# Fitting an antibody Fv to an AraC/XylS-type helix-turn-helix protein

This site mixes charged and nonpolar chemistry in a small space. Lysines and acidic residues lie close to exposed hydrocarbon and aromatic side chains, so a binder has to cover the nonpolar surface without stranding charges away from water or a partner. The target is an HTH araC/xylS-type domain-containing protein from Eubacteriales, and the sequence may represent just one domain. All structures and binding effects here are computed, and none has been checked by experiment.

Target: MPREKEAYRDNLEALKSFLHGKYKDNRHLMTIKDVCEYLGRSFDYVQKHYNIDKKGISIETFARNLS

Starting Fv: VH: QVQLPESGPRLVKPSETLSLTCSVSGEKIKDAIADWTWIRQHPGKGLEWIGNIDYFLDPSYSPSLKTRLTISIDTSKNQFYLRLNSATAADTAVYYCARGDTNYYSSSPDNDGIAVWGQGTTVTVSS VL: DIVMTQSPLSLPVTPGEPASISCRSSQSLQDEYGVNLLDWYLQKPGQSPQLLIYLASNRDSGVPDRFSGSGSGTYFTLKISRVEAEDVGVYYCMQHSETPHTFGQGTKVEIK

Structure prediction before any mutation:
Amino acid sequence: MPREKEAYRDNLEALKSFLHGKYKDNRHLMTIKDVCEYLGRSFDYVQKHYNIDKKGISIETFARNLS
Amino acid sequence: QVQLPESGPRLVKPSETLSLTCSVSGEKIKDAIADWTWIRQHPGKGLEWIGNIDYFLDPSYSPSLKTRLTISIDTSKNQFYLRLNSATAADTAVYYCARGDTNYYSSSPDNDGIAVWGQGTTVTVSS
Amino acid sequence: DIVMTQSPLSLPVTPGEPASISCRSSQSLQDEYGVNLLDWYLQKPGQSPQLLIYLASNRDSGVPDRFSGSGSGTYFTLKISRVEAEDVGVYYCMQHSETPHTFGQGTKVEIK
């Protein structure tokens, strides 16, 4: 399996765990606030480095961006 | 601790523009995931949400005021503003600025509503 | 606009007794995850409003545990288990499920 596919799977599982820990459900959508919290980064940093609007970002898309 | 003093003229003549400033201390607007809110209270009446501006710099306005209302931010001064054109006696009220976490896309357990309020400033619209 | 209706509008109380205030919305305040987008505020005489309860049931920091919120969908309740003299003022519910955000008309709690 390519290294990118392994990183993607690892990132996706980490994001699922993060959201489940916070919300206690199986949601797949992160708000930009969730992304800032996950990365430990400011809103300004996250806005500059990621394309996230008011609707947020799916964990699948975000995991791909992290990979 | 965040503080939100309001300032601006207390007396406004009819047809003129009501302009208020909220100065934010204790945090930087550019760094906050917050909605910067204006709420008013007419004499002897309840609270009326009039609008906010969020951290994407997108304003939302009460439909009854939207044609006259502007809410804006100046991050270099760490202030946000209320501008209400064509004032009438019906705009006489106490005006509060506030820091909110009330947007739909932020429904996490650490949302805390409108937890920080200014002290309020009375604006009278009269000849 | 979502209409918020509080009951009662006036609530005279005796200290030490419980109090209950209801808030009804013209449509459900639940988001897609089942979270109720309703907050409660207290405005004590001569003061700015202060947050008591957020998201229907969570007490804000420093709010005494005699205050509790409950409800879901279109009907919500704020309860004070034992009213104290410092609890007088006007209580407001507010919805933020859609803009414009709207308050109830207020419930004035006073010592009788």
């Amino acid at each position: 399996m390519p290294r990118e596919k392994e990183a993607y799977r690892d990132n996706l599982e980490a994001l699922k765990s993060f959201l489940h820990g916070k919300y206690k459900d199986n949601r797949h959508l992160m708000t930009i606030k969730d992304v800032c919290e996950y990365l430990g980064r400011s809103f300004d940093y996250v806005q500059k480095h990621y394309n996230i609007d008011k609707k947020g970002i799916s964990i699948e898309t975000f995991a791909r961006n992290l990979s | 601790q965040v503080q939100l003093p309001e300032s601006g003229p207390r007396l406004v003549k009819p047809s003129e523009t009501l302009s208020l400033t909220c100065s934010v201390s204790g945090e930087k607007i550019k760094d906050a995931i917050a909605d910067w809110t204006w709420i008013r209270q007419h004499p002897g009446k309840g609270l009326e949400w009039i609008g906010n501006i969020d951290y994407f710099l997108d304003p939302s306005y009460s439909p009854s005021l939207k044609t006259r209302l502007t809410i804006s931010i100046d991050t270099s001064k760490n202030q946000f503003y209320l501008r209400l054109n064509s004032a009438t006696a019906a705009d006489t009220a106490v005006y509060y600025c506030a820091r909110g976490d009330t947007n739909y896309y932020s429904s996490s357990p650490d949302n805390d509503g409108i937890a920080v309020w200014g002290q309020g400033t009375t604006v009278t619209v009269s000849s | 606009d979502i209409v918020m209706t509080q009951s009662p509008l006036s609530l005279p109380v005796t200290p030490g007794e419980p109090a209950s205030i209801s808030c009804r919305s013209s449509q459900s305040l639940q988001d897609e995850y089942g979270v109720n987008l309703l907050d409660w505020y207290l405005q004590k005489p001569g003061q700015s409003p202060q947050l008591l309860i957020y998201l229907a049931s969570n007490r804000d920091s420093g709010v005494p545990d005699r205050f509790s919120g409950s409800g879901s969908g279109t009907y919500f309740t704020l309860k004070i288990s034992r009213v104290e003299a410092e609890d007088v003022g006007v209580y407001y519910c507010m919805q933020h499920s859609e803009t414009p955000h709207t308050f109830g008309q207020g419930t004035k709690v006073e010592i009788k």

Binder residues carry H: for the heavy chain or L: for the light chain, while target residues have no prefix. Numbering is sequential along each chain.

In the starting model, H:Ile33, H:Tyr55 and H:Phe56 gather around Phe43. H:Asp54 and H:Asp58 pair with Lys54, and H:Asp101 and H:Asp110 with Lys33. Each mutant is built on and compared with the working design, the best sequence so far.

## 1. H:Y55P and L:V35N

Where H:Y55P and L:V35N are made, predicted affinity climbs. In CDR-H2, proline keeps the tyrosine's contact with Phe43 but gives up Ile32. L:35 has no stable target contact before or after. Elsewhere, H:Asp31 gains a backbone-to-backbone hydrogen bond with Phe43, H:Tyr104 meets Lys54, and H:Asp110 rests against Lys33. The compact proline may let the loops settle closer, although neither mutation is tested alone. The pair enters the working design.

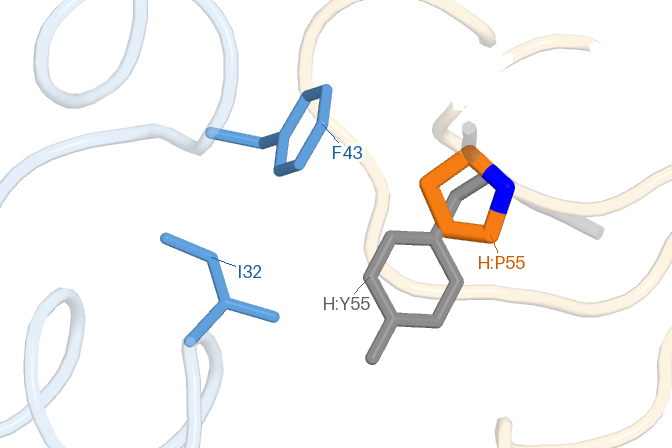
H:Y55P beside Ile32 and Phe43, with the old side chain gray, the new one orange and target residues blue. Here and below, any dashes link polar atoms that lie close in one sampled model; the text counts only contacts that most of the models share.

## 2. H:D110M

The sequence containing H:D110M is predicted to bind about as tightly. This CDR-H3 aspartate forms salt bridges with Lys22 and Lys33 but also sits near Glu37, whereas methionine makes no lasting contact. Lost attraction and relieved repulsion may roughly cancel. The working design keeps aspartate.

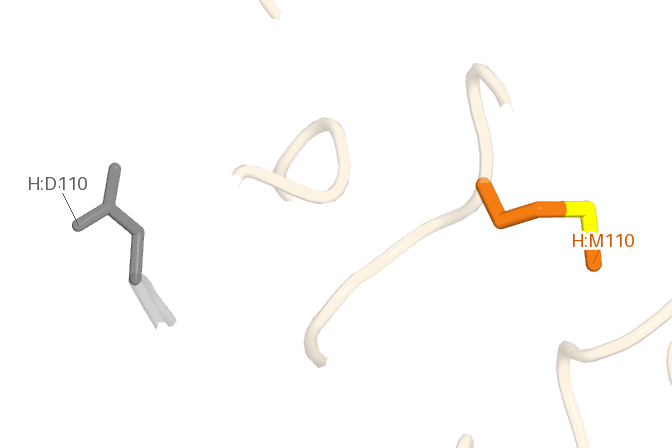
H:D110M, with the old binder laid onto the new pose and no target residue near enough to draw.

## 3. H:F56G and H:Y104D

Introduced into the working design, H:F56G and H:Y104D produce a large predicted loss in binding. H:Phe56 lies against Ile32, Phe43, Asp53 and Lys54, and H:Tyr104 against Lys54. The mutant cannot be placed reliably, so its contacts are unknown. Removing these rings plausibly strips away packing surface, but the blame cannot be divided. Both mutations are dropped.

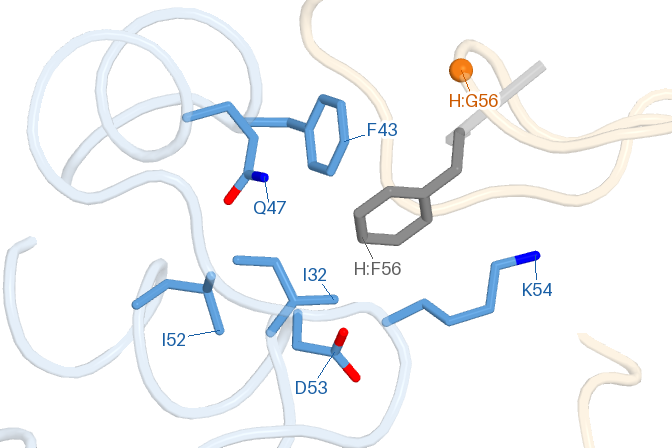
H:F56G laid onto the earlier pose, with Ile32, Phe43, Gln47, Ile52, Asp53 and Lys54.

## 4. H:P55Y, H:F56M, L:N35V and L:D60A

With H:P55Y, H:F56M, L:N35V and L:D60A, predicted affinity slips. The restored tyrosine regains Ile32, but methionine retains only Lys54 from the phenylalanine's partners. Neither light-chain position steadily touches the target. In CDR-H1, H:Lys30 loses its salt bridge to Asp44, and H:Asp31 loses Ser42 and its backbone bond to Phe43. Undoing the first pair and removing the ring could each contribute. None is kept.

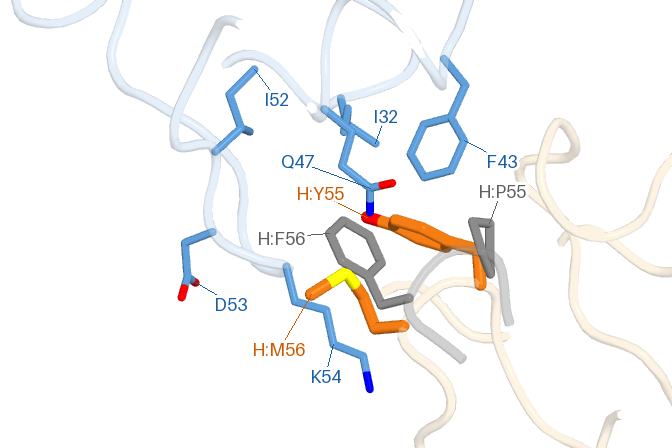
H:F56M and H:P55Y among Ile32, Phe43, Gln47, Ile52, Asp53 and Lys54.

## 5. H:D31K

The H:D31K mutant is expected to bind with essentially unchanged tightness. Lysine preserves the Ser42 contact and the backbone bond to Phe43, and turns a like-charge approach to Asp44 into a salt bridge. However, H:Lys30 loses its own bridge to Asp44, so the new pairing seems merely to replace the old. H:Asp110 also stops packing against Lys33. Aspartate stays.

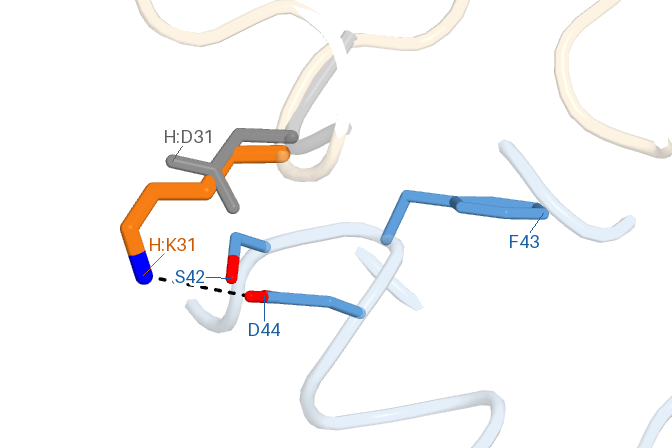
H:D31K next to Ser42, Phe43 and Asp44.

## 6. H:I33F

In the working design, H:I33F produces a predicted loss in binding. Phenylalanine reaches the same residues as this CDR-H1 isoleucine: Ile32, Lys33, Cys36 and Phe43. Yet the H:Asp31 backbone bond to Phe43 disappears, as does H:Asp110's packing against Lys33. The larger ring may prop the surfaces apart. Isoleucine is retained.

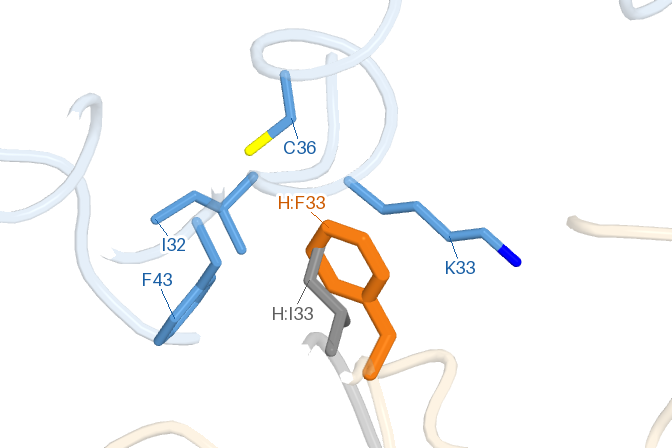
H:I33F facing Ile32, Lys33, Cys36 and Phe43.

## 7. L:Y33F

Where L:Y33F is made, computed affinity is preserved. The CDR-L1 tyrosine rests against Arg27, which phenylalanine only grazes. The hydroxyl, and the closer contact that goes with it, apparently add little. The working design is unchanged.

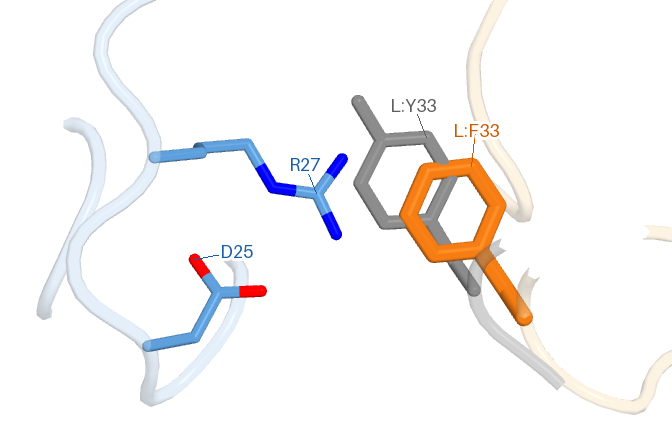
L:Y33F with Asp25 and Arg27.

## 8. H:P55V and H:D58E

The sequence containing H:P55V and H:D58E is predicted to bind more loosely. Valine still touches Phe43, and glutamate keeps the salt bridge to Lys54 but loses aspartate's packing against it. The H:Asp31 backbone bond to Phe43 is lost again. Either a less constrained loop or the longer acid could be responsible. Neither mutation is carried forward.

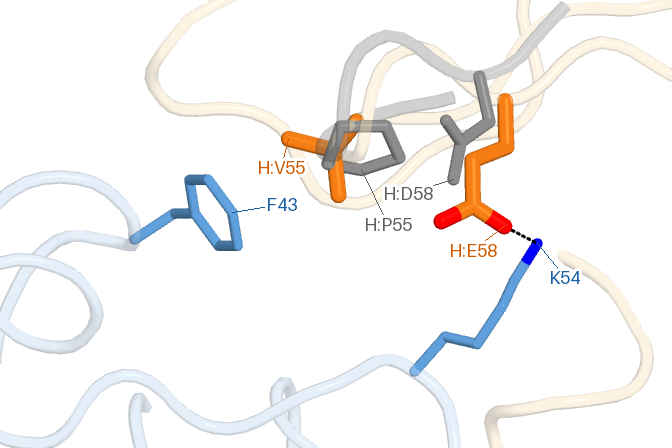
H:D58E and H:P55V with Phe43 and Lys54.

## 9. H:F56Y

Introduced into the working design, H:F56Y yields a predicted gain in binding. The ring still lies against Phe43, Asp53 and Lys54, and tyrosine adds a hydrogen bond to the backbone of Ile52. That bond, presumably made by the new hydroxyl, appears to outweigh the ring's lost contact with Ile32 and H:Asp110's lost packing against Lys33. H:Tyr56 joins the working design.

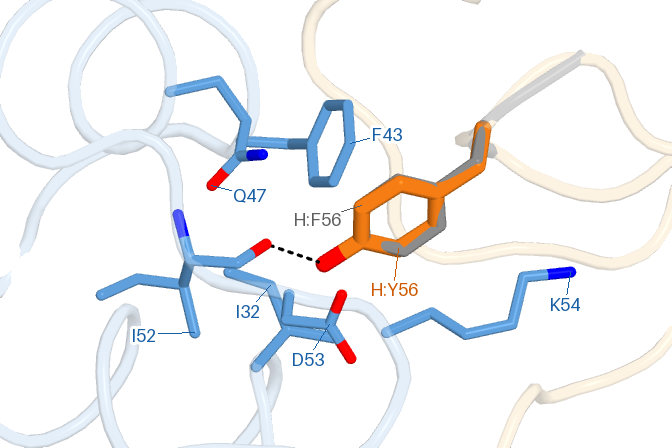
H:F56Y among Ile32, Phe43, Gln47, Ile52, Asp53 and Lys54.

## 10. H:I33N and H:Y104N

With H:I33N and H:Y104N, predicted affinity falls steeply. H:Ile33 covers the patch formed by Ile32, Lys33, Cys36 and Phe43, while H:Tyr104 now touches Ile32 as well as Lys54. No dependable pose emerges for the mutant. Polar amides are probably poor substitutes on these largely nonpolar surfaces, though their separate effects are unresolved. Both are discarded.

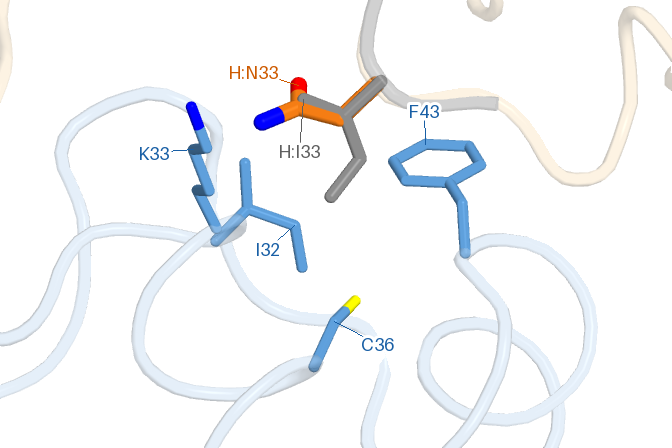
H:I33N laid onto the earlier pose, with Ile32, Lys33, Cys36 and Phe43.

## 11. H:I33S

The sequence containing H:I33S is predicted to bind far more loosely. Its placement is also uncertain, and here a single mutation is responsible. Small, polar serine presumably cannot replace isoleucine's hydrocarbon against Ile32 and Phe43. Together with the phenylalanine result, this suggests that H:33 needs a nonpolar side chain of moderate size. Serine is not adopted.

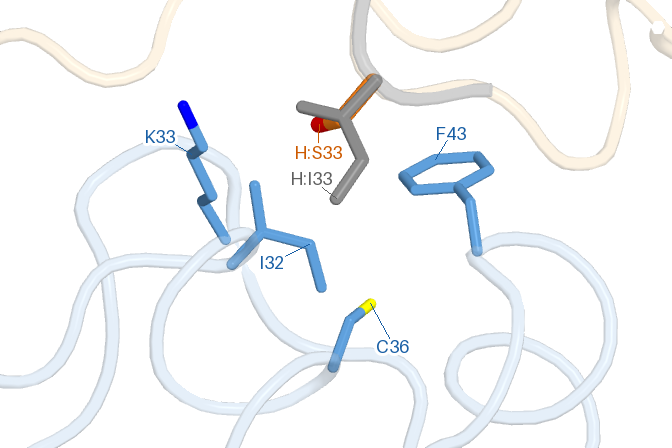
H:I33S laid onto the earlier pose, with Ile32, Lys33, Cys36 and Phe43.

## 12. H:D101K

In the working design, H:D101K produces a loss in computed binding. The CDR-H3 aspartate pairs with Lys33, whereas lysine finds no stable partner and the Fv shifts on the target. H:Tyr104 now meets Lys33, H:Tyr105 meets Lys22 and H:Asp110 leaves Glu37, but H:Asp58 no longer packs against Lys54. The rearrangement apparently fails to repay the lost salt bridge. Aspartate remains.

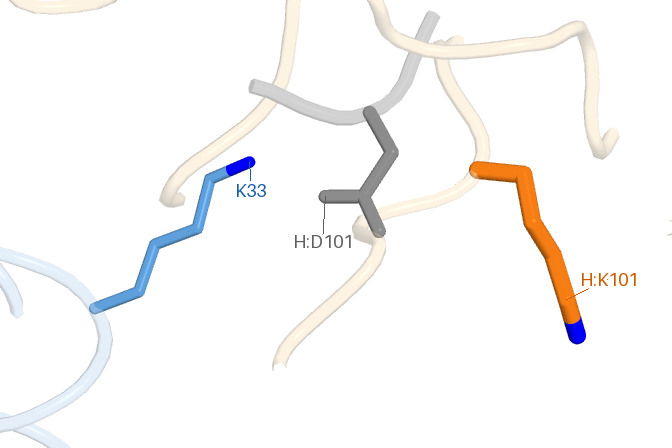
H:D101K and Lys33.

## 13. H:D31S, H:D54G, H:S106T and H:D110T

Where H:D31S, H:D54G, H:S106T and H:D110T are combined, predicted affinity drops sharply. In the working design, H:Asp31 hydrogen-bonds to Ser42, H:Asp54 pairs with Lys54, H:Asp110 pairs with Lys33, and H:Ser106 brushes Tyr23 and Arg27. The mutant has no trustworthy pose. H:31 and H:110 each tolerated a different substitution earlier, which casts suspicion on H:D54G or the cumulative loss of negative charge, without settling the matter. The set is dropped.

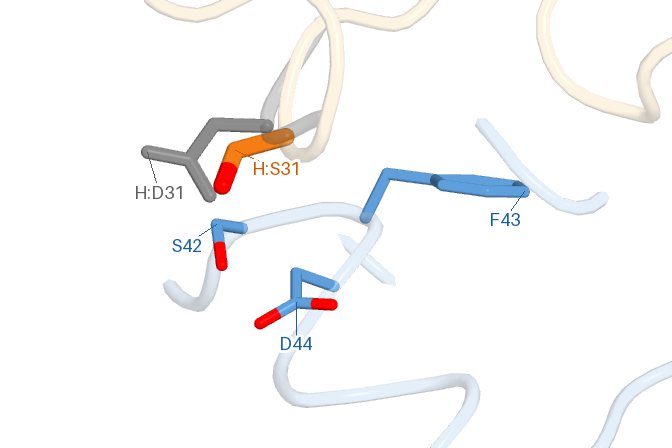
H:D31S laid onto the earlier pose, with Ser42, Phe43 and Asp44.

## 14. H:D31S, H:Y56H, H:N103S and L:Y33L

The sequence containing H:D31S, H:Y56H, H:N103S and L:Y33L is expected to bind much more weakly. The mutations affect contacts with Ser42, the Phe43 and Ile52 region, Lys33 (only lightly touched) and Arg27, respectively. Without a reliable model, the new contacts cannot be read. Histidine may be too short and polar to replace H:Tyr56, but H:D31S, shared with the previous mutant, is also suspect. None is retained.

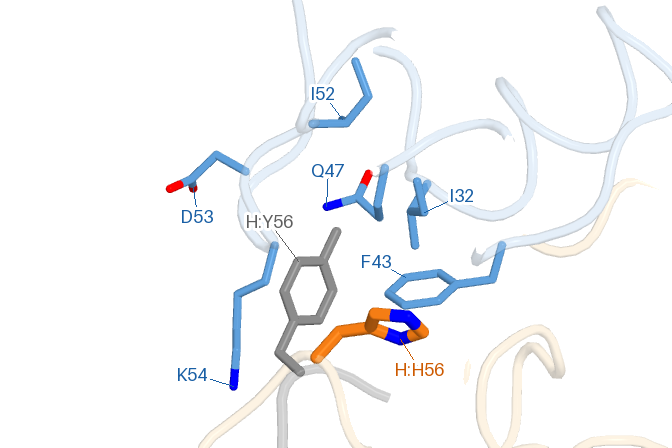
H:Y56H laid onto the earlier pose, with Ile32, Phe43, Gln47, Ile52, Asp53 and Lys54.

## 15. H:K30Y and H:T102E

Introduced into the working design, H:K30Y and H:T102E produce a large predicted loss in binding. H:Lys30 engages Asp44 through packing, a backbone hydrogen bond and a salt bridge, while H:Thr102 only skims Lys33. Tyrosine cannot supply that salt bridge, and glutamate might crowd the acids already near Lys33. Both ideas are tentative because the mutant's pose is unresolved. The working design stands.

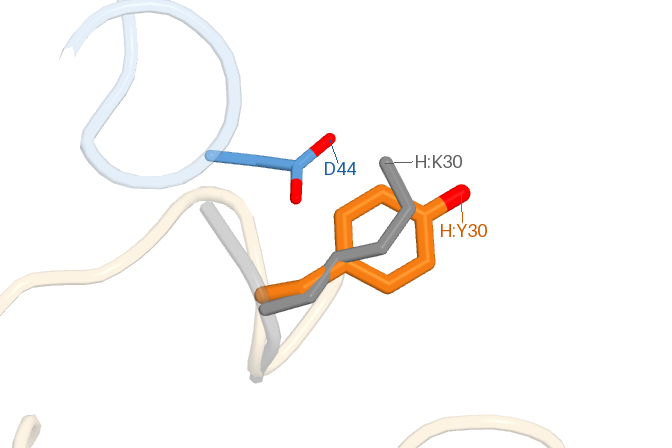
H:K30Y laid onto the earlier pose, with Asp44.

## 16. H:A32S, H:P55Y, H:Y56F and L:N35V

With H:A32S, H:P55Y, H:Y56F and L:N35V, predicted affinity falls a long way. This is the starting sequence plus H:Ser32, which, like alanine, scarcely reaches Phe43. H:Tyr55 regains Ile32, but H:Phe56 lacks both Phe43 packing and the Ile52 bond. L:35 still makes no steady contact. H:Lys30 loses its packing and backbone bond with Asp44, and H:Asp31 its packing with Ser42, while H:Ser107 gains a hydrogen bond to Arg27. Undoing the earlier gains probably explains much of the decline, and the mutant is set aside.

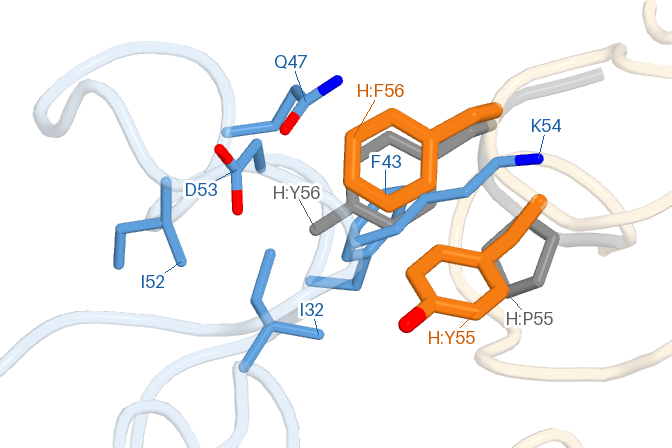
H:Y56F and H:P55Y among Ile32, Phe43, Gln47, Ile52, Asp53 and Lys54.

## 17. H:I33V, H:S108R, L:N36S and L:H96R

The sequence containing H:I33V, H:S108R, L:N36S and L:H96R is predicted to bind more tightly. Valine gives up Cys36 but remains nonpolar and keeps Ile32, Lys33 and Phe43. In CDR-H3, serine only brushes Lys22, Tyr23 and Lys33, whereas arginine lies along them and forms salt bridges with Asp34 and Glu37, despite the nearby positive charges. Neither light-chain position has a stable target contact before or after. Arginine's reach is a plausible source of the gain, but no mutant isolates it. All four mutations are kept.

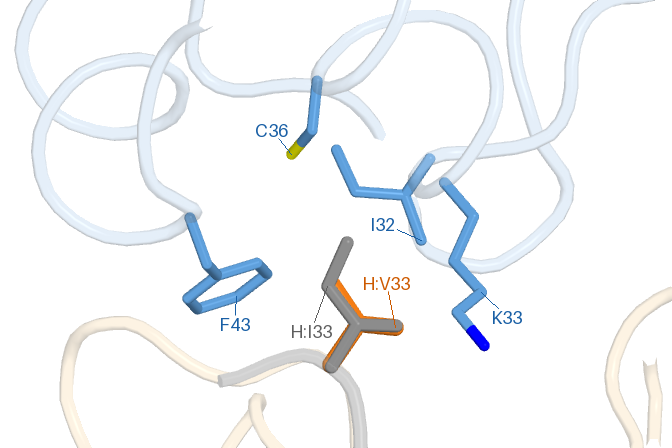
H:I33V facing Ile32, Lys33, Cys36 and Phe43.

## What this target wants from a binder

The best design overall carries H:I33V, H:Y55P, H:F56Y, H:S108R, L:V35N, L:N36S and L:H96R. Its modeled interface is confident, and its predicted binding is far better than the starting Fv's.

Final Fv: VH: QVQLPESGPRLVKPSETLSLTCSVSGEKIKDAVADWTWIRQHPGKGLEWIGNIDPYLDPSYSPSLKTRLTISIDTSKNQFYLRLNSATAADTAVYYCARGDTNYYSSRPDNDGIAVWGQGTTVTVSS VL: DIVMTQSPLSLPVTPGEPASISCRSSQSLQDEYGNSLLDWYLQKPGQSPQLLIYLASNRDSGVPDRFSGSGSGTYFTLKISRVEAEDVGVYYCMQRSETPHTFGQGTKVEIK

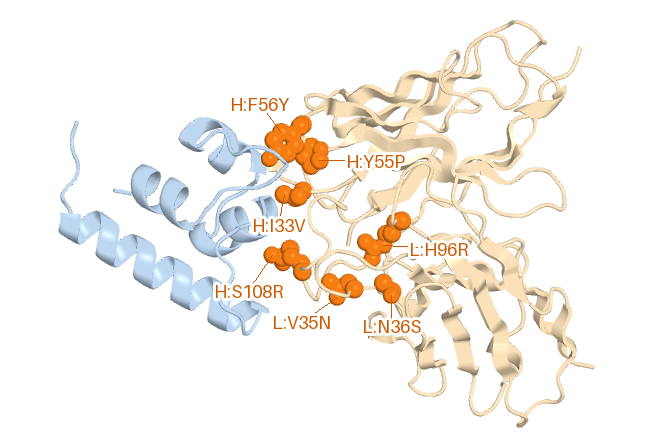
The whole final complex, with the target pale blue, the binder pale orange and side chains that differ from the start as orange spheres.

The predictions favor a close heavy-chain fit around Phe43. H:33 suits a branched, nonpolar side chain such as isoleucine or valine. H:56 suits tyrosine, which combines ring packing with a hydrogen bond to the Ile52 backbone. Proline at H:55, adopted together with L:Asn35, accompanies a backbone bond between H:31 and Phe43 that several mutants with weaker predicted binding lose.

Around this core, the models favor matched charges, most clearly an acid at H:101 for Lys33. Aspartates at H:54 and H:58 for Lys54, lysine at H:30 for Asp44, arginine at H:108 for Asp34 and Glu37, and tyrosine at H:104 against Lys54 also look useful, though that evidence comes from combined mutations. H:D31K, H:D110M and L:Y33F each make little predicted difference.

The predictions argue against small polar or bulky aromatic residues at H:33, against reversing the charge at H:101, and, less directly, against giving up the six-membered ring at H:56 or removing several interface acids at once.